A histidine sits at the heart of the binding site on the target, a DUF7674 domain-containing protein from Bacteroidota. Leucines and a valine give it greasy neighbours, and charged residues lie farther out. The starting minibinder lays its third helix across this surface, with further contacts from its second helix and an arginine-rich loop.

The target: MNFIIVKRELPQQEFLQHLVKQFPAIDSEVMDEDYNGLIHLQVGCLARYANNCLSTVRLDELRRVFDFFHKTLKKVDSNTENALYVSFLERVEMEGDSINAKQARMLLQSEYLRLWYELRS

The starting binder: MRRRRRSRRFLRDLFKTALGGGGPVPERLREYLERFERAPKKRRRRLYEDLIDFLFDLWQQRNGGAPSPPRRRRRYSEEAEEEVEELLELLA

Predicted structure:
């Protein structure tokens, strides 16, 4: 824990503000009026961003995405937590033996890498 | 072996779970299905992912709670195209 123990869950609006501040390139997609109140659709934008980082070999940026995931996952409400699992983690395409895929998998903490294998099996 | 064929109904099962509490079918759900059907093949993966996300959001709104951690999800494939057509027929 890099702070005091949080007494309440991070509200979805604050989570989204942190998300778009960290990743301004997806701000307009995340904040699309059609996505308002639909946290799975909003989190799905981050998964597409991560996969773009993978396909363009931007591993420093992918690290920032996974750091954000690690930092926020235990602070958010259960709806956002579900979205981080099924609309983000499950959608990251890191299969195979390429150096890029192997390096991407090393950026996840081991418990979440094990979960990723389970979700993708 | 056909155990893996049970996941072929993932979209239909999620759809029924999301709507199983009653209430009207949202117009946006029909719009997602029709956009997927009309889309060129290169855009269908994204539209399928949006459809899945919308169904999870609809489920949470109508169910009022967080689901269990996810199990296996059906990734986009040509079989997903058949599932979408079946749902459009169901809604017709």
């Amino acid at each position: 824990m890099n702070f005091i123990i949080v007494k309440r869950e991070l509200p979805q609006q604050e989570f989204l503000q942190h998300l778009v501040k960290q990743f301004p390139a997806i701000d307009s997609e995340v904040m699309d009026e059609d996505y308002n109140g639909l946290i799975h659709l909003q989190v799905g934008c981050l998964a597409r961003y991560a996969n773009n980082c993978l396909s363009t070999v931007r591993l420093d940026e992918l690290r920032r995405v996974f750091d954000f995931f690690h930092k926020t996952l235990k602070k958010v409400d259960s709806n956002t937590e579900n979205a981080l699992y099924v609309s983000f983690l499950e959608r990251v395409e890191m299969e195979g033996d390429s150096i890029n895929a192997k390096q991407a998998r090393m950026l996840l903490q081991s418990e979440y890498l094990r979960l990723w294998y389970e979700l993708r099996s | 072996m056909r155990r893996r064929r049970r996941s072929r109904r993932f979209l239909r099962d999620l759809f029924k779970t999301a709507l199983g509490g009653g209430g009207p079918v949202p117009e946006r759900l029909r719009e997602y299905l029709e956009r997927f059907e009309r889309a060129p093949k290169k855009r269908r993966r994204r539209l399928y992912e949006d459809l899945i996300d919308f169904l999870f959001d609809l489920w949470q709104q109508r169910n009022g709670g967080a689901p269990s951690p996810p199990r296996r999800r059906r990734r986009y494939s040509e079989e997903a195209e058949e599932e979408v057509e079946e749902l459009l027929e169901l809604l017709a």

All the structures here are modelled, so read every effect on binding as a prediction, not a measurement. Each variant is made from, and compared with, the best design so far, called the parent sequence.

The first swap, D57->A in helix 3, is predicted to diminish binding. The aspartate rests against the target's L38 and H40 and hydrogen bonds to that histidine and the backbone of I39, H40 and L41. Alanine probably suffers because it gives up those bonds and is too small to offer much packing in return.

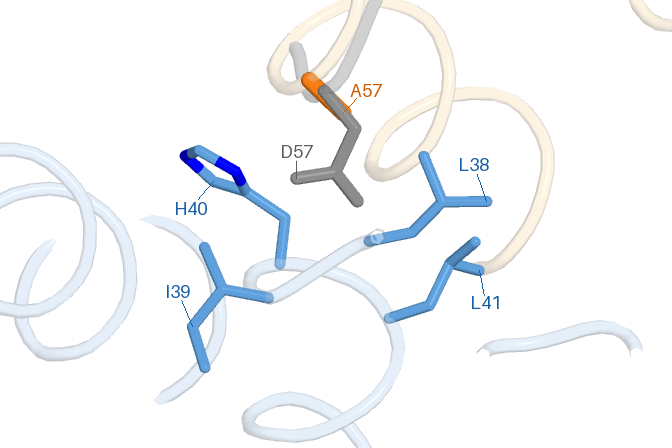
D57->A, with the old side chain in gray, the new one in orange and the target's L38, I39, H40 and L41 in blue. Here and below, any dashes link polar atoms that lie close in one sampled model; the discussion ignores those that don't recur across predictions.

With I52->F/F56->A/Q60->G, all in helix 3, predicted affinity is far lower. A56 still meets the target's H40 but no longer V86, while G60 loses the glutamine's contact with H40 and its hydrogen bond to target N79. F52 finds no lasting partner. Stripping side chains from around the histidine is a likely cause, though the swaps cannot be judged separately.

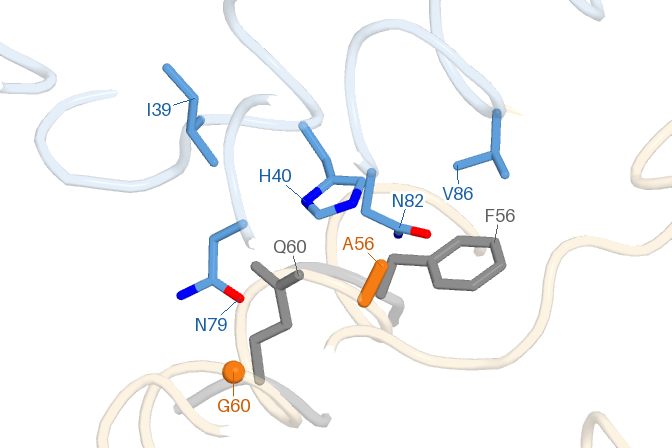
Q60->G and F56->A beside the target's H40, N79 and V86.

R28->E/D57->S/Q60->D is predicted to be very damaging. In helix 2, E28 lets go of the target's D34, plausibly through charge repulsion, and S57 only grazes the target stretch from L38 to L41. D60 does hydrogen bond to the target's H40 and N82, but that does not rescue the combination.

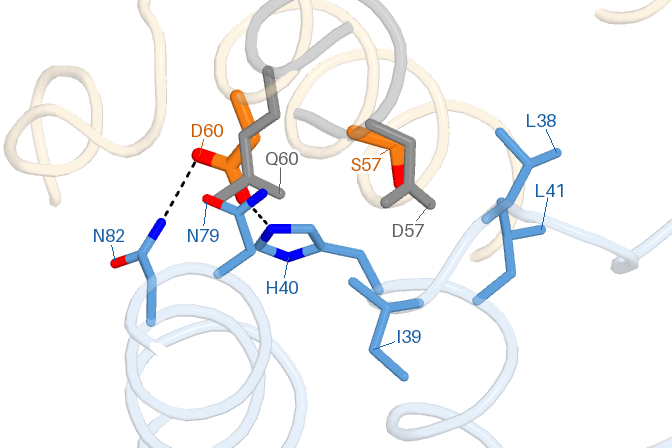
D57->S and Q60->D with the target's L38 to L41, N79 and N82.

Under D57->S/Q60->G/Q61->R, the modelled interface deteriorates sharply. Of the aspartate's hydrogen bonds, serine keeps only the link to the target's H40 backbone, and glycine forfeits the bond to target N79. R61 reaches the backbone of target G37, apparently too little compensation.

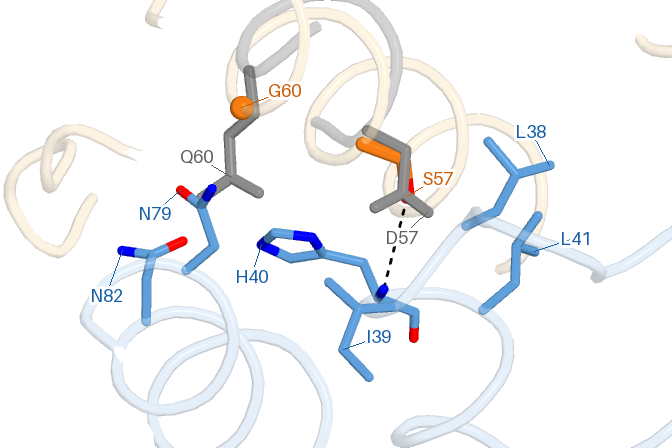
D57->S and Q60->G facing the target's L38 to L41 and N79.

R45->Q, in helix 3, is predicted to be tolerated, with little change either way. A salt bridge to the target's E93 becomes a hydrogen bond, which suggests that a neutral polar partner is enough there. The parent sequence stays as it is.

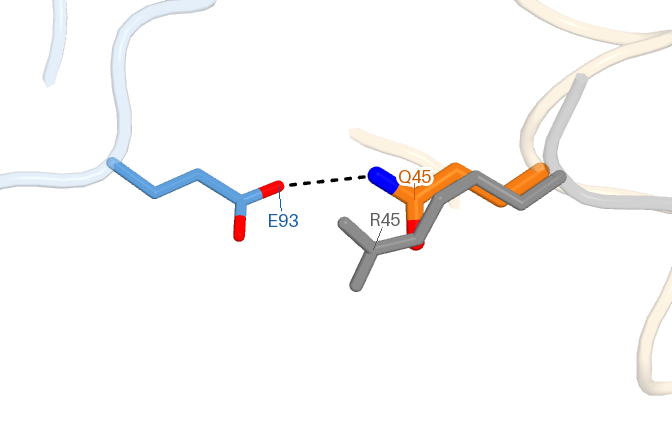
R45->Q next to the target's E93.

For F56->Q/D57->T/R72->H, predicted affinity is much lower. Q56 loses the target's V86, and T57 bonds to target H40 but not to the backbone on either side. In the loop, H72 drops the arginine's bond to the backbone of target S121. The losses spread to unedited binder residues too: F54 leaves target L41, and Q60 stops bonding to target N79.

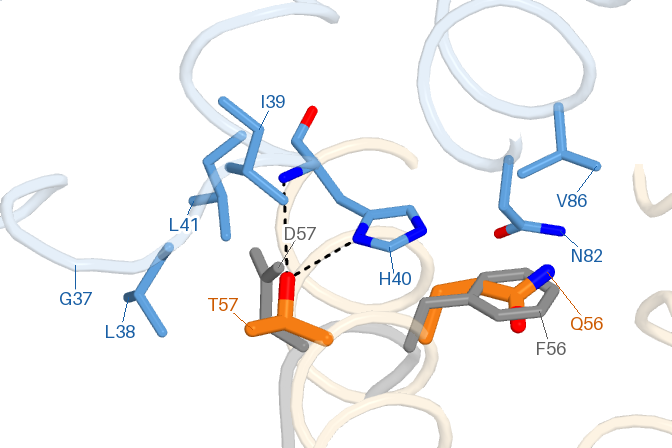
D57->T and F56->Q among the target's L38, H40, L41 and V86.

R28->K/D50->E/P70->E leaves predicted affinity about where it was. Lysine reproduces the arginine's contacts with the target's D34. In helix 3, E50 stays against target L41 and trades a salt bridge with target R48 for a hydrogen bond to Y35, while E70 in the loop makes no lasting contact. None of these swaps is carried forward.

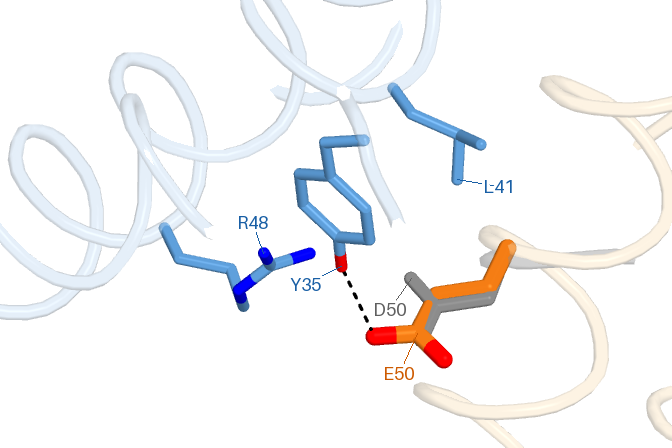
D50->E with the target's Y35, L41 and R48.

On its own, R28->W is predicted to diminish binding greatly. The arginine lies along the target's D34 and donates a hydrogen bond to its backbone, whereas tryptophan settles nowhere on the target. This acidic spot seems to suit a flexible, positive side chain better than a bulky ring.

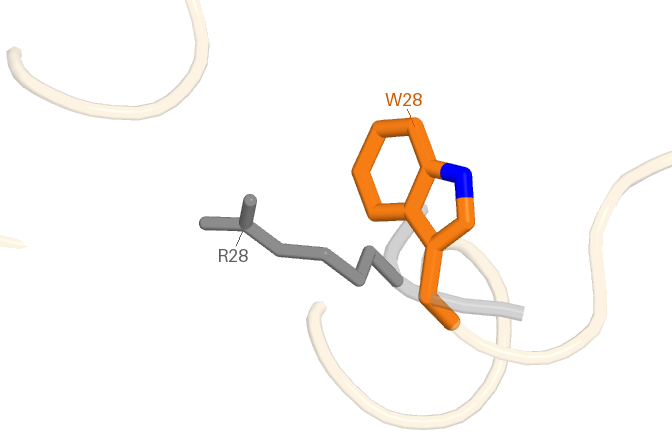
R28->W, with the old binder laid onto the new pose and no target residue near enough to draw.

The loop swap R74->P is predicted to boost binding. Neither residue makes steady contact with the target, although the binder's neighbouring R73 now leans on target R91. Proline restricts the backbone and may hold the loop in a useful shape, but the contacts alone do not establish that. This variant becomes the parent sequence.

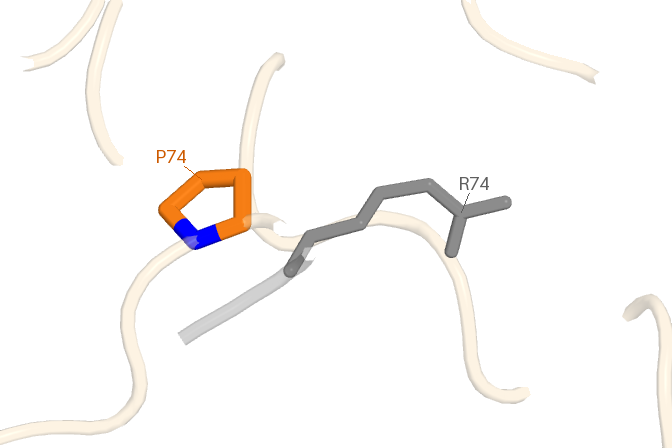
R74->P, with no target residue near enough to draw.

With R28->K, the modelled interface holds level. Lysine keeps the hydrogen bond to the backbone of the target's D34 and nestles against that residue, which also gains a salt bridge from the binder's R35. Either long, positive side chain appears to serve, and the parent sequence keeps its arginine.

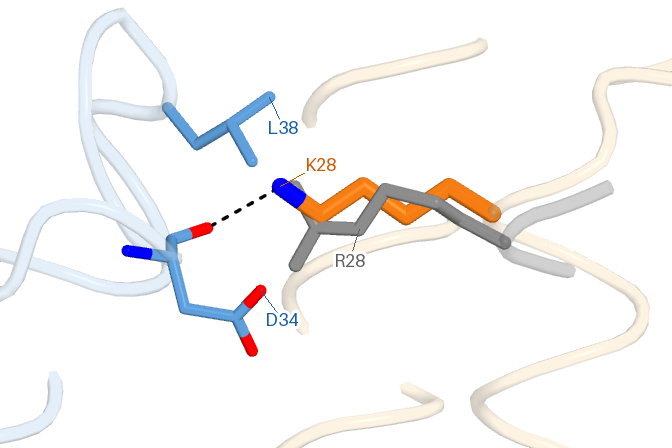
R28->K near the target's D34 and L38.

F56->Q, now made alone, is predicted to be highly damaging. Glutamine remains against the target's H40 but loses V86, and the binder's R73 shifts onto that valine, giving up its backbone bond to target E90 and its packing against R91. The likely lesson is that position 56 needs a substantial hydrophobic side chain, for which a polar amide is a poor substitute.

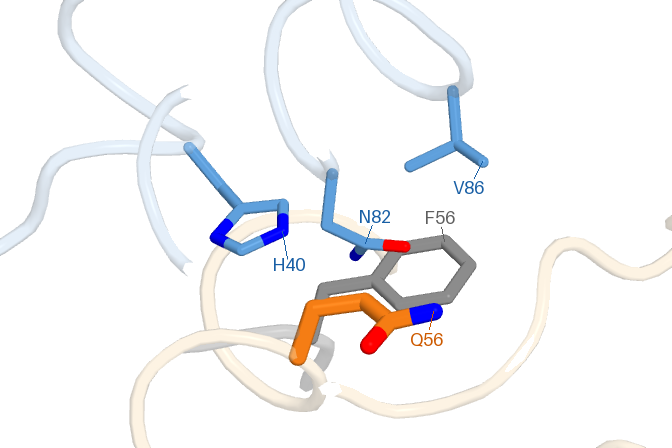
F56->Q beside the target's H40, N82 and V86.

S68->Y makes little difference to predicted affinity. The loop serine has no steady partner, and tyrosine merely brushes the target's N82. There seems to be room for a ring here with little for it to do, and the swap is not kept.

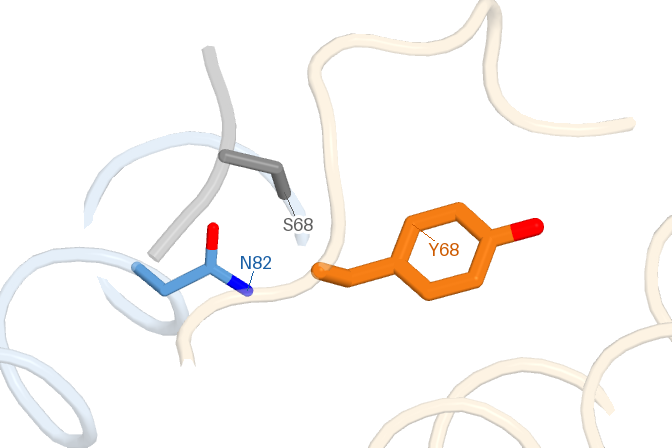
S68->Y near the target's N82, with the old binder laid onto the new pose.

After Q60->P, the modelled interface deteriorates. Glutamine sits against the target's H40 and N79 and hydrogen bonds to the latter, while proline scarcely reaches N79. The lost contacts probably matter, and proline may also disturb helix 3 because it lacks a backbone amide hydrogen.

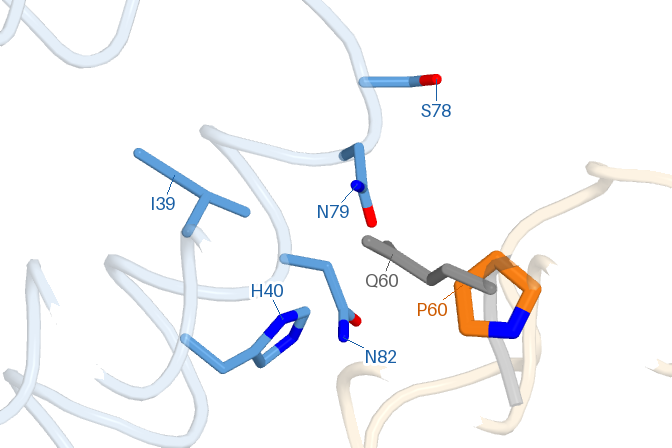
Q60->P with the target's H40, N79 and N82.

D50->E/S68->V/R73->K gives lower predicted affinity. E50 again loses the salt bridge to the target's R48, yet K73 gains one with target E90 while ceasing to pack against R91, and the backbone of V68 bonds to target N82. These mixed changes offer no clear explanation. D50->E was tolerated in another combination, which casts some suspicion on the loop swaps.

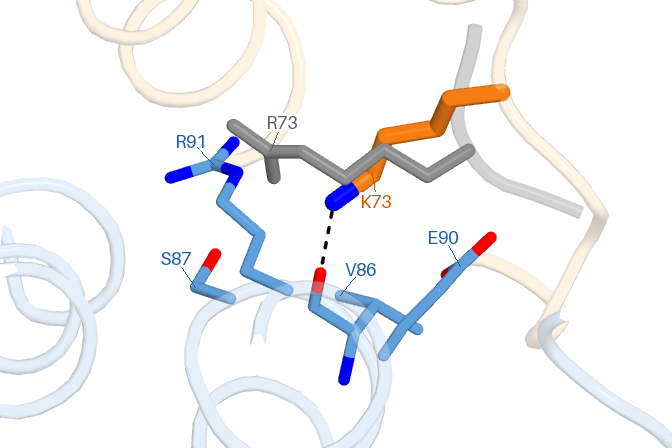
R73->K among the target's V86, S87, E90 and R91.

The variant E49->V/R71->H/R73->D is predicted to diminish binding severely. In helix 3, V49 cannot keep the glutamate's salt bridge to the target's R91. D73 loses the bond to the backbone of target V86 and brings a negative charge close to target E90. Poorer charge matching plausibly outweighs the new packing of H71 against the target's V86 and L119.

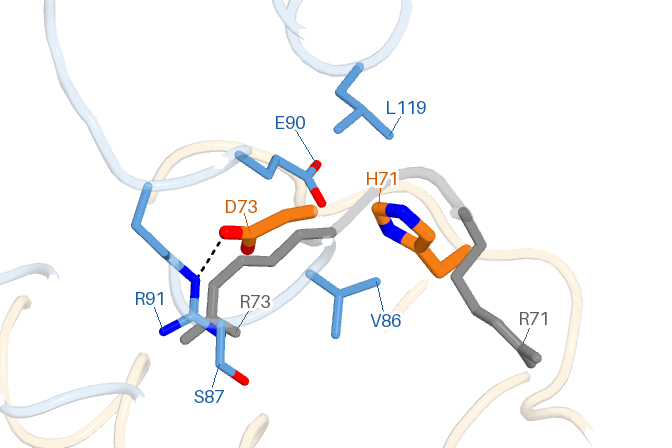
R73->D and R71->H with the target's V86, E90, R91 and L119.

Q61->E/P70->L/R75->Y is predicted to be damaging. Binder positions 61 and 70 lose only glancing contacts. In the loop, Y75 lies against the target's R120, removing a close pairing of positive charges but also a hydrogen bond to that residue's backbone. That bond, or the stiffness of the binder's P70, may be the greater loss.

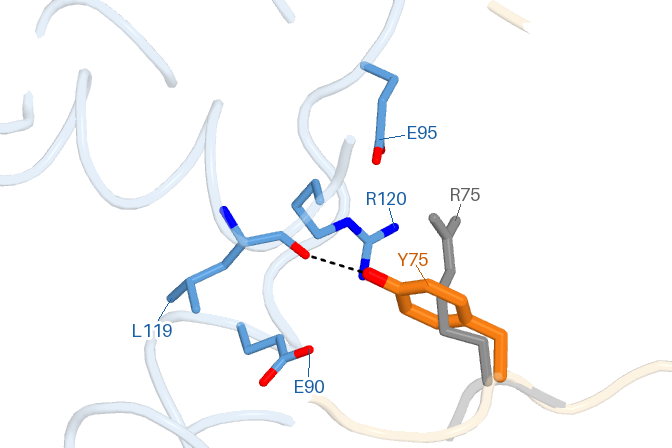
R75->Y near the target's E90, E95, L119 and R120.

With E49->R/Q60->R/R72->P, predicted affinity is far lower. The binder cannot be placed reliably on the target, so its new contacts are unknown. The replaced residues engaged the target's R91, H40, N79 and S121, and an arginine at binder position 49 might repel R91, but that remains a guess.

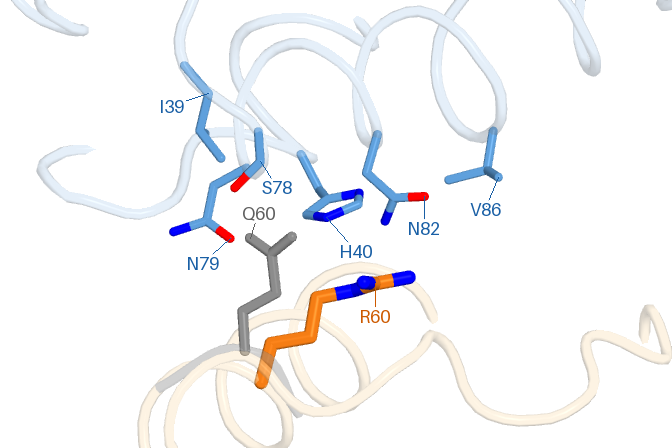
Q60->R with the target's H40, N79, N82 and V86.

With F56->I/D57->Y/S68->Y, the modelled interface improves. I56 keeps a hydrophobic side chain against the target's H40, though it does not reach V86. Y57 rests on target L38 without any of the aspartate's hydrogen bonds, and the backbone of Y68 bonds to target N82. Elsewhere, the binder's Y32 meets target L41, its R35 forms a salt bridge with target D34, and its D50 settles against target Y35, while its F54 and Q60 lose some packing.

The result is surprising given the earlier swaps at position 57. Perhaps a large ring, unlike alanine, serine or threonine, supports a different fit that can do without the aspartate's bonds. S68->Y was neutral alone, but no single swap can take the credit, and all three are kept.

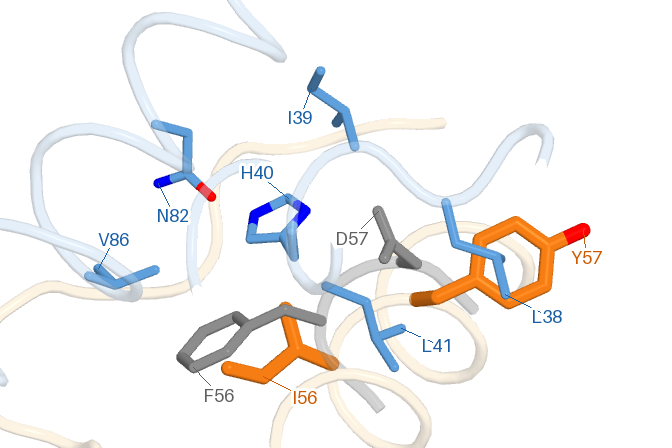
D57->Y and F56->I against the target's L38, H40, L41 and V86.

That variant is the best overall. It carries F56->I/D57->Y/S68->Y/R74->P, its interface is modelled with confidence, and its predicted affinity is far higher than that of the starting binder.

The final binder: MRRRRRSRRFLRDLFKTALGGGGPVPERLREYLERFERAPKKRRRRLYEDLIDFLIYLWQQRNGGAPYPPRRRPRYSEEAEEEVEELLELLA

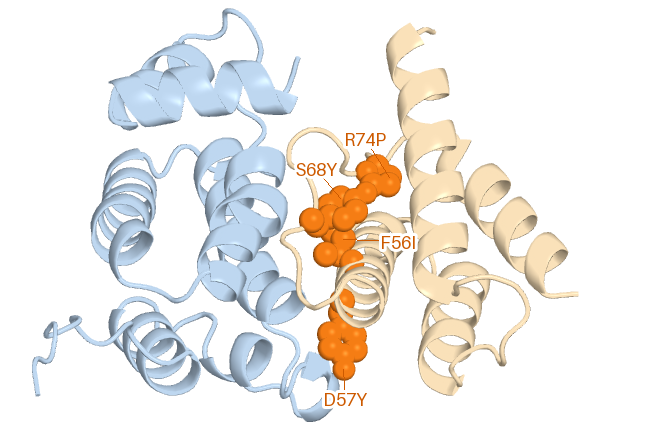
The whole final complex, with the target in pale blue, the binder in pale orange and the side chains that differ from the start as orange spheres.

Against this target, the predictions favor a helix that covers H40 and the nearby L38 and L41. On the binder, that means a sizeable hydrophobic residue at 56 and a glutamine at 60 to bond with target N79. Position 57 works as an aspartate that grips the target's backbone or, alongside I56 and Y68, as a tyrosine against target L38. The binder's acidic E49 and D53 pair with target R91, although E49 was never changed alone and D53 never at all.

Around that core, the predictions favor arginine or lysine at binder position 28 for target D34, and arginine or glutamine at 45 for target E93. The loop does best with proline at 74 and, on the weaker evidence of combined swaps, arginines at 73 and 75 that reach the target's backbone. The choices to avoid are tryptophan at 28, glutamine at 56, alanine at 57 and proline at 60, and probably also acidic side chains facing the target's D34 or E90.